# Side-chain changes in a nanobody designed against a PqqD family protein

The target was a PqqD family protein from an unclassified Sphingomonas.

Target sequence: MTITDDMMISQTGNALSTEIDGEAVLIGLETGRYFGLDSIGTEIWRRIEQPCRLDRLCTDLAEAFEGDPAMITAETRAFLALLVERDLARAA

Starting nanobody, numbered sequentially along the chain: QVQLQESGGGLVAAGGSLRLSCAASGNTFRINIMGWYRQAPGKERELVASIFSSGLAAYADSVKGRFTISRDNAKNTVYLAMASLKPEDTAVYYCAAHELERSDDGPMWLVDPEYWGQGTQVTVSS

Backbone model:
């Protein structure tokens, strides 16, 4: 599934999360698998607690983090695809 | 360099209660997550409950409302209080612990349990 700029991205509720030293740790409730997130992944995770448009998310992240906006956008899309694949996020 | 020792398993009638304990020893400084898994004969090992160092707990749907995980950080011990036991709860119960090691590869990585206990048998008779 290709995630497009006008899609709304949100957490599925199929994981519990906490933060340890500013980085999120997730447990997928159906699979019992744990995932660690780095600081950028943690920020993305926080921002999709409520539905958010992909284009707005990427714009906001490019303002919040140092780096090439095009790379931030590409990495965000790749990360979100992983979350959707693992049923931790949904795109609609 | 971390050892986990389970205790408290046994035979119990349906509807009964048991309390499992798991004591961690050795270099436990880096342990952030502890939990219980179970494996019934012919089935895959599955998560039962886990607890983060923050105290946040997670439960499998099949045990929610019946099982309670807790931890005593001073003793490096986690407990699983099991109530309203059913025959389908029959399994070997394993304690597991996780060290959180950041991966160099990307924004998300799998955190598998690093340490496992030997297991304690729980048998629930009908």
């Amino acid at each position: 599934m290709t995630i497009t700029d006008d899609m709304m991205i949100s957490q599925t509720g199929n994981a519990l999360s906490t933060e340890i030293d500013g980085e999120a740790v997730l447990i997928g409730l159906e699979t019992g698998r744990y995932f660690g997130l780095d600081s950028i992944g943690t920020e993305i995770w926080r921002r999709i607690e409520q539905p958010c448009r992909l284009d707005r998310l990427c714009t906001d992240l490019a303002e919040a983090f140092e780096g090439d906006p095009a790379m931030i956008t590409a990495e965000t899309r790749a990360f979100l695809a992983l979350l959707v694949e693992r049923d931790l996020a949904r795109a609609a | 360099q971390v050892q986990l020792q389970e205790s408290g398993g046994g035979l119990v009638a349906a509807g009964g209660s048991l309390r499992l304990s798991c004591a961690a020893s050795g270099n436990t400084f880096r342990i952030n997550i502890m939990g219980w898994y179970r494996q019934a004969p012919g089935k895959e090992r599955e998560l039962v409950a886990s607890i983060f160092s923050s105290g946040l707990a997670a439960y499998a749907d099949s045990v929610k409302g019946r099982f309670t995980i807790s931890r005593d950080n001073a003793k490096n011990t986690v407990y699983l209080a099991m109530a309203s036991l059913k025959p389908e709860d029959t399994a070997v119960y394993y304690c597991a612990a996780h060290e959180l090691e950041r991966s160099d590869d990307g924004p998300m990585w799998l955190v598998d349990p690093e340490y496992w206990g030997q297991g304690t048998q729980v048998t629930v008779s009908s």

All structures and outcomes here were computed predictions, and none was measured in a laboratory.

## 1. H98W

The change H98W, in CDR3, gave a design predicted to bind worse than the starting nanobody. His98 had rested against the target's Tyr34, whereas with tryptophan the binder could not be placed reliably. The larger ring may have lacked room there, though no dependable structure showed this. The starting design remained the running best.

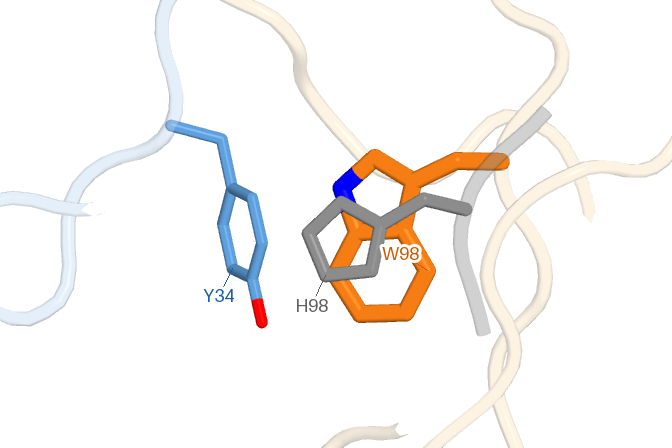
H98W beside the target's Tyr34, with the old side chain in gray, the new one in orange and the target in blue. Here and below, any dashes link polar atoms that lie close in one sampled model; a bond that most other predictions lack is treated as absent in the text.

## 2. V111I

With V111I, in CDR3, the design was predicted to bind better and became the running best. Like valine, Ile111 formed a backbone-to-backbone hydrogen bond with the target's Tyr34 and packed against Tyr34 and Phe35, but it also reached Gly36. Elsewhere, binder Leu56 met target Thr18, while binder Ala58 and Leu100 drew away from target Ile27 and Val25, respectively. The extra carbon may have improved the fit in this setting, although those wider shifts could also have contributed.

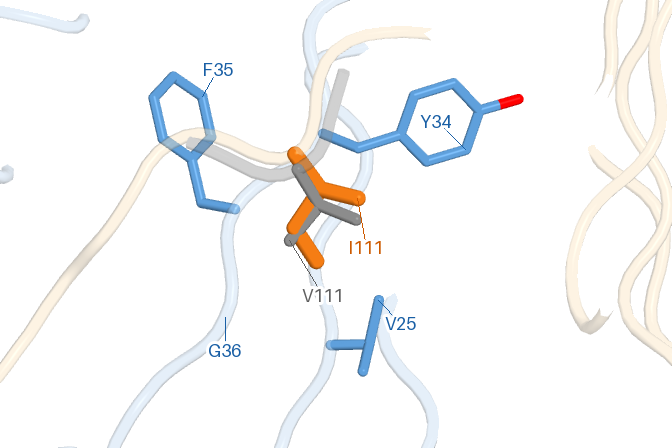
V111I with the target's Val25, Tyr34, Phe35 and Gly36.

## 3. L110D

L110D, at the neighboring CDR3 position, was predicted to bind better than the running best and was carried forward. Leucine had lain against the target's Arg33 and Phe35, and aspartate kept only the Phe35 contact. No salt bridge appeared in this model, so the contacts did not explain the gain. Possibly a polar side chain was more comfortable than a hydrocarbon beside the charged Arg33.

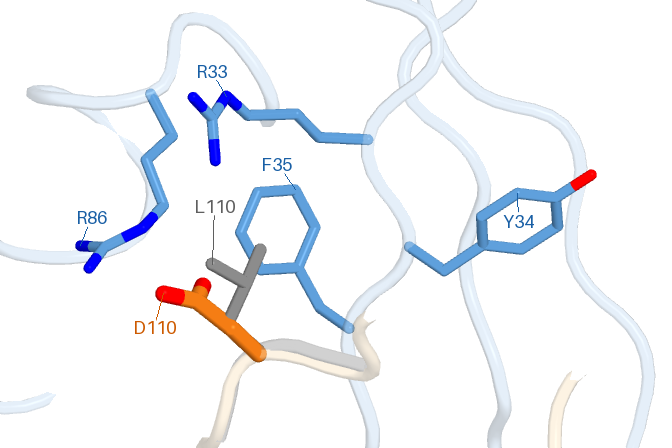
L110D with the target's Arg33, Tyr34, Phe35 and Arg86.

## 4. S53N/G106E/P107R

The design carrying S53N/G106E/P107R was predicted to bind better, and all three changes entered the running best. In CDR3, Pro107 had touched the target's Phe79 and shared a main-chain hydrogen bond with Asp38. Arg107 preserved both, packed along the target's Asp38, Ile40 and Gly41, and formed salt bridges with Asp38 and Glu75.

Binder position 53, in CDR2, had no lasting target contact before or after, and position 106, in CDR3, still only grazed Asp38. A long, positively charged side chain between acidic residues was the likeliest source of the gain, but the arginine was not tested alone.

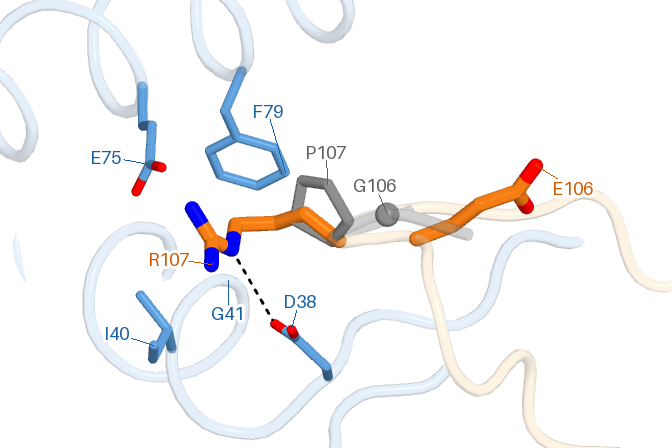
P107R and G106E with the target's Asp38, Ile40, Gly41, Glu75 and Phe79.

## 5. M108I

M108I, in CDR3, left predicted binding about the same, and the running best kept methionine. Met108 had occupied a largely hydrophobic patch formed by the target's Phe35, Leu37, Phe79, Leu82, Leu83 and Arg86, where a strand meets a helix. The shorter isoleucine lost Leu83 and Arg86 but held the others, which apparently provided enough nonpolar packing.

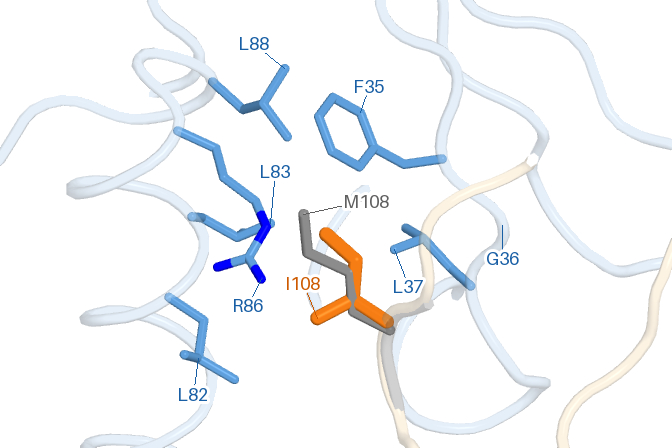
M108I among the target's Phe35, Leu37, Leu82, Leu83 and Arg86.

## 6. M108T

With M108T, the design was predicted to bind far worse and was set aside. Threonine made a hydrogen bond to the backbone of the target's Gly36 but lost all of methionine's packing, including that against Phe35, Leu37 and Phe79. Since isoleucine had been tolerated, branching was an unlikely cause. More probably, threonine was too small and polar to cover the patch.

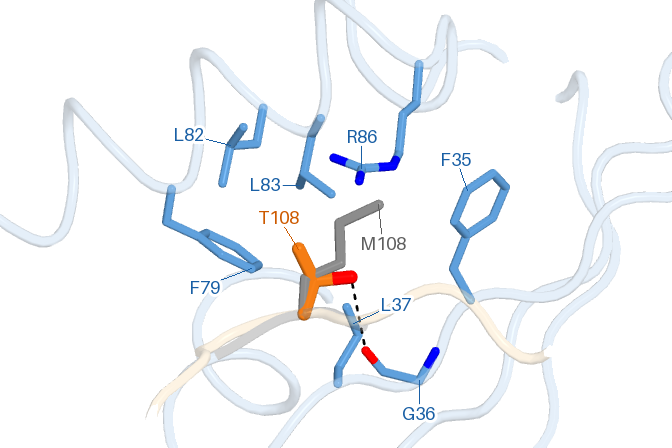
M108T with the target's Phe35, Gly36, Leu37, Phe79 and nearby helix residues.

## 7. S50I/R107Q/I111D

The combination S50I/R107Q/I111D was predicted to bind far worse and was not kept. In the running best, Ser50 of CDR2 had hydrogen-bonded to the target's Tyr34. In CDR3, Arg107 had paired with target Asp38 and Glu75, and Ile111 had lain against target Val25, Tyr34, Phe35 and Gly36.

The new design yielded no trustworthy arrangement of the complex. Losing a hydroxyl, losing a positive charge or placing a carboxylate on a nonpolar surface could each have done harm, and their effects could not be separated.

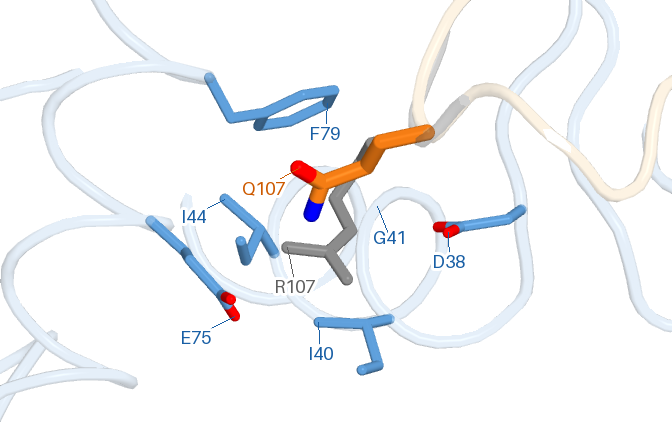
R107Q with the target's Asp38, Ile40, Gly41, Ile44, Glu75 and Phe79.

## 8. A58L/R102L/D110W

Far worse binding was predicted for A58L/R102L/D110W, leaving the running best as it was. In CDR2, Leu58 added the target's Ile27 to alanine's contact with Leu16. In CDR3, Leu102 only brushed target Glu23, with which arginine had formed a salt bridge. Binder Asp110 had by now acquired a salt bridge to target Arg33, and tryptophan replaced it with packing against Arg33 and Arg86 while keeping Phe35. Trading charged groups for hydrophobic bulk beside charged target residues plausibly hurt, but no single change could be blamed.

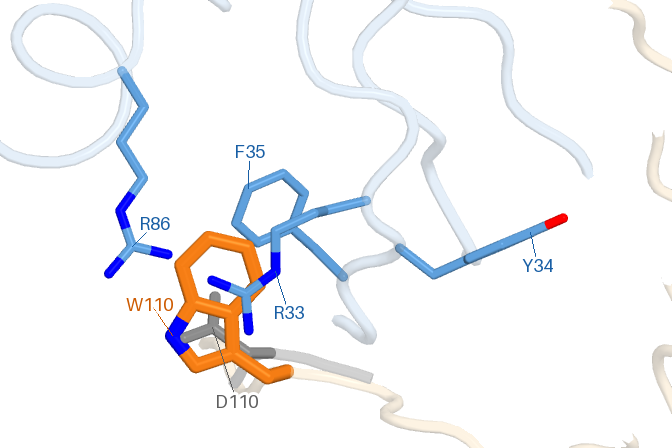
D110W with the target's Arg33, Tyr34, Phe35 and Arg86.

## 9. L56F

L56F, in CDR2, was predicted to bind far better and became the running best. Leucine had touched the target's Leu16 and Thr18, whereas phenylalanine lay against Thr18 alone. A flat, rigid ring may have sat more snugly on this strand, but the contacts did not account for so large a gain.

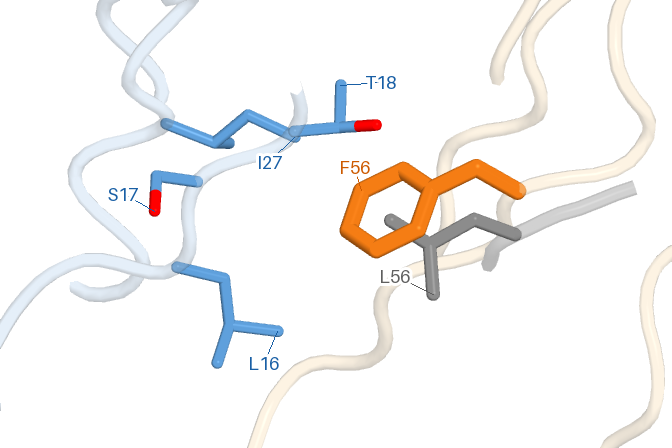
L56F with the target's Leu16, Ser17, Thr18 and Ile27.

## 10. N32D/S54N/M108I

The design with N32D/S54N/M108I was predicted to bind about as well as the running best and was not adopted. In CDR1, Asp32 lost asparagine's faint contact with the target's Ile20, while Asn54 in CDR2 reached Ile20, which serine had not held. Binder Ile108 retained target Phe35, Leu37 and Phe79, exchanging Leu83 and Arg86 for Leu82.

Elsewhere, binder Leu100 gained target Val25, binder Phe52 lost target Ile20, and the salt bridge from binder Asp112 to target Arg33 disappeared. These shifts may have been minor or may have offset one another.

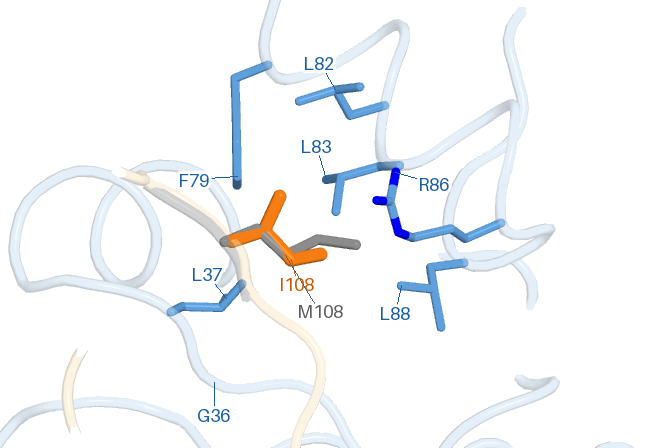
M108I with the target's Leu37, Phe79, Leu82, Leu83 and Arg86.

## 11. F52L

After the CDR2 change F52L, the nanobody was predicted to bind far worse, so phenylalanine stayed. Its ring had spanned the target's Thr18, Ile20, Val25 and Ile27, of which leucine reached only Ile20. Binder Phe56 picked up target Ile27, but binder Ile111 lost target Val25. This largely nonpolar face of the target's strands seemed to need a broader side chain than leucine.

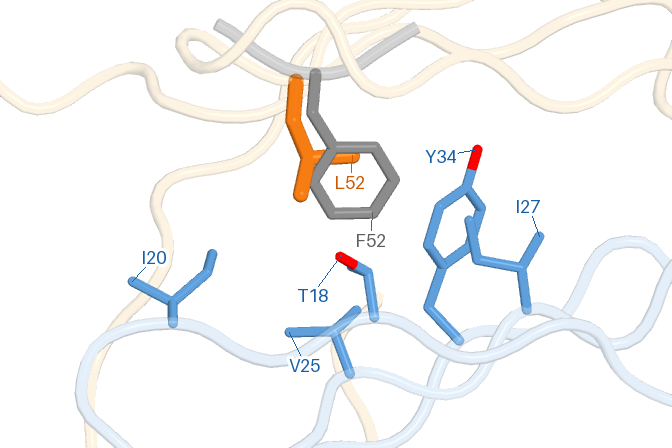
F52L with the target's Thr18, Ile20, Val25, Ile27 and Tyr34.

## 12. A58V

A58V, also in CDR2, was predicted to bind worse and was dropped. Alanine had only skimmed the target's Leu16, Ile27 and Leu29. Valine made fuller contact with Leu16 and Ile27, but binder Ser50 no longer packed against target Tyr34. Added bulk at position 58 may therefore have disturbed a more valuable neighboring contact.

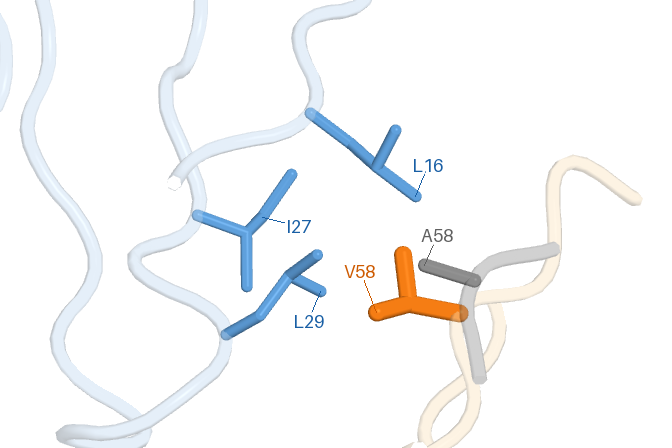
A58V with the target's Leu16, Ile27 and Leu29.

## 13. I111Y

Worse binding was predicted for the CDR3 change I111Y, and isoleucine was retained. Tyrosine kept the backbone hydrogen bond with the target's Tyr34 and the packing against Val25, Tyr34 and Phe35, losing only Gly36. With the contacts so similar the cause was uncertain, but a compact aliphatic group may have fitted this strand better than a long ring with a polar tip.

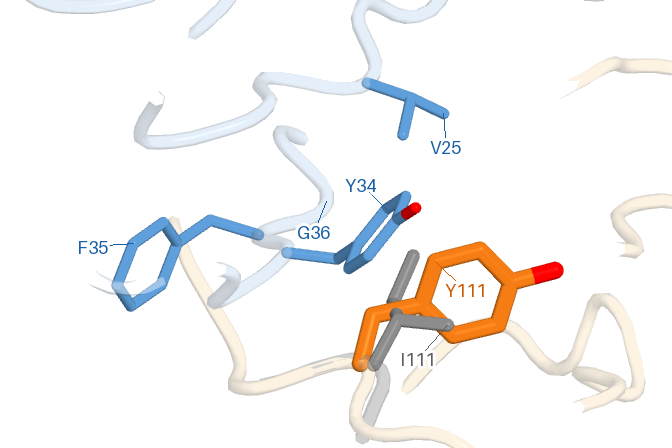
I111Y with the target's Val25, Tyr34, Phe35 and Gly36.

## 14. S50V

With S50V, in CDR2, the design was predicted to bind far worse and was discarded. Serine had both touched the target's Tyr34 and hydrogen-bonded to it. Valine still touched the tyrosine but had no hydroxyl for the bond. That loss probably mattered, although valine's greater bulk could also have played a part.

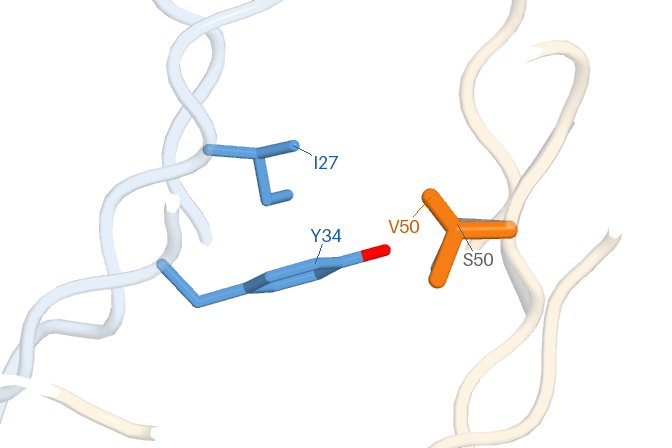
S50V with the target's Ile27 and Tyr34.

## 15. Y59R

Y59R made little difference to predicted binding, and the running best kept tyrosine. Both side chains at this CDR2 position made only glancing contact with the target's Leu29. The position appeared too peripheral for a switch from aromatic ring to positive charge to count.

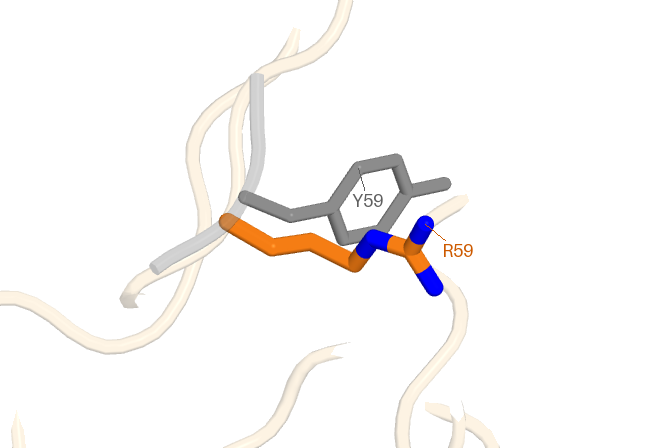
Y59R, with no target residue near enough to be drawn.

## 16. S50I

On its own, S50I was predicted to bind far worse, so serine remained. Isoleucine packed against the target's Ile27 as well as Tyr34, but the hydrogen bond to Tyr34 was gone. Together with the valine result, this suggested that hydrophobic contact could not replace a small hydroxyl-bearing residue here. This change might alone have sufficed to impair design 7, although that design had a different background.

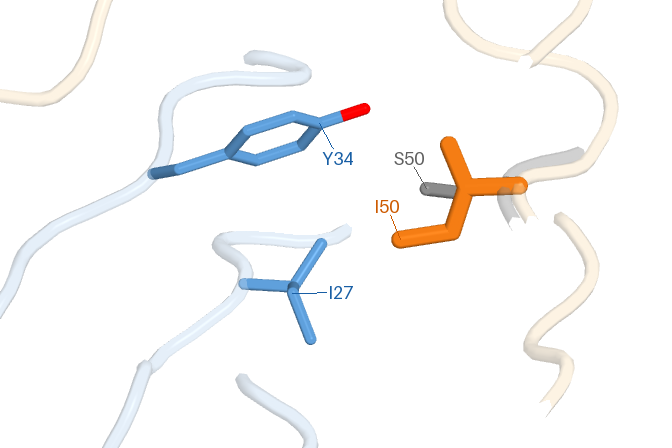
S50I with the target's Ile27 and Tyr34.

## 17. D110R

The charge reversal D110R, in CDR3, was predicted to bind about as well as the running best and was not carried forward. Aspartate's salt bridge with the target's Arg33 gave way to two positive charges close together, while the contact with Phe35 persisted. The salt bridge thus seemed dispensable, and aspartate's earlier advantage over leucine may have reflected polarity more than negative charge.

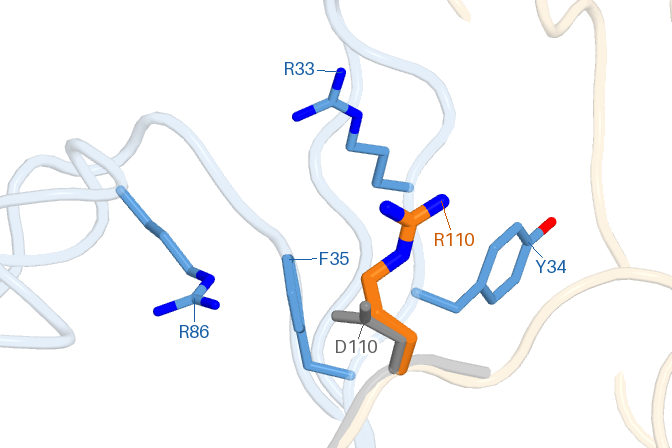
D110R with the target's Arg33, Tyr34, Phe35 and Arg86.

## 18. I111V

The reversion I111V left predicted binding essentially level, and the running best kept isoleucine. Valine held the backbone hydrogen bond to the target's Tyr34 and the packing against Tyr34 and Phe35, but lost Val25 and Gly36. Binder Asp110 also lost target Phe35. In return, binder Leu100 reached target Val25, and binder Asp112 packed against target Arg33 and hydrogen-bonded to the Tyr34 backbone. Such compensation may explain why isoleucine's advantage in design 2 did not recur in this background.

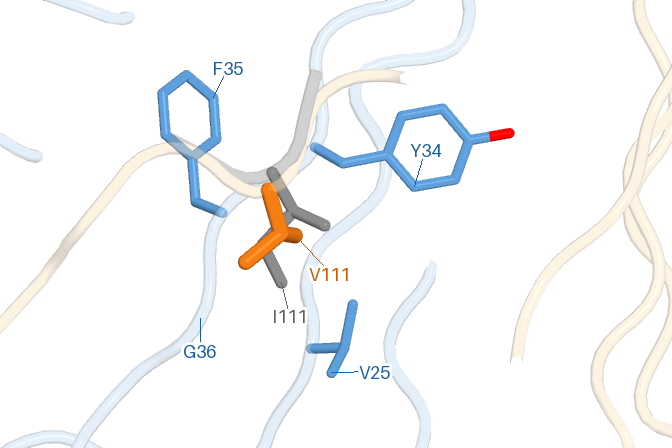
I111V with the target's Val25, Tyr34, Phe35 and Gly36.

## The best design and what the predictions favored

The best design overall was design 9, which carried S53N/L56F/G106E/P107R/L110D/V111I. It was predicted to bind far better than the starting nanobody, and its interface was modelled with confidence.

Final sequence: QVQLQESGGGLVAAGGSLRLSCAASGNTFRINIMGWYRQAPGKERELVASIFNSGFAAYADSVKGRFTISRDNAKNTVYLAMASLKPEDTAVYYCAAHELERSDDERMWDIDPEYWGQGTQVTVSS

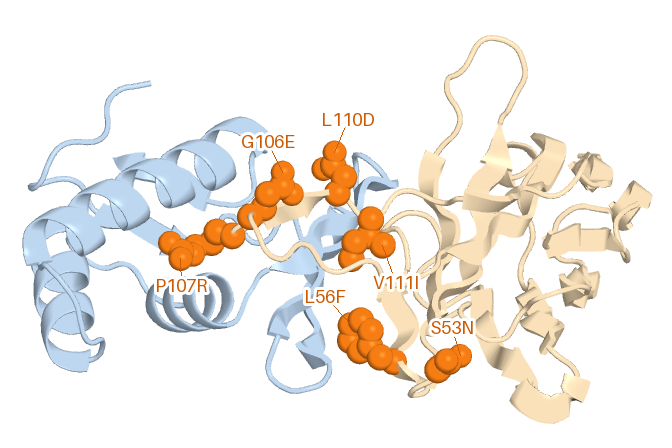
The whole final complex, with the target in pale blue, the binder in pale orange and the side chains that differ from the start as orange spheres.

The predictions favored a CDR3 that ran along the target's backbone, with binder Arg107, Trp109 and Ile111 making main-chain hydrogen bonds to target Asp38, Gly36 and Tyr34, respectively. Binder position 108 needed a sizeable hydrophobic residue, methionine or isoleucine, against target Phe35, Leu37 and Phe79. Binder position 111 suited isoleucine or, in the final background, valine, and position 110 accepted either charge. Binder Arg107 and Arg102 complemented acidic target residues, though neither was tested alone.

In CDR2, the predictions favored serine at position 50, hydrogen-bonded to target Tyr34, and phenylalanine at positions 52 and 56, over the target's strands around Thr18. They argued against valine or isoleucine at binder position 50, leucine at 52, a small polar residue at 108, and the added bulk of valine at 58, tryptophan at 98 or tyrosine at 111.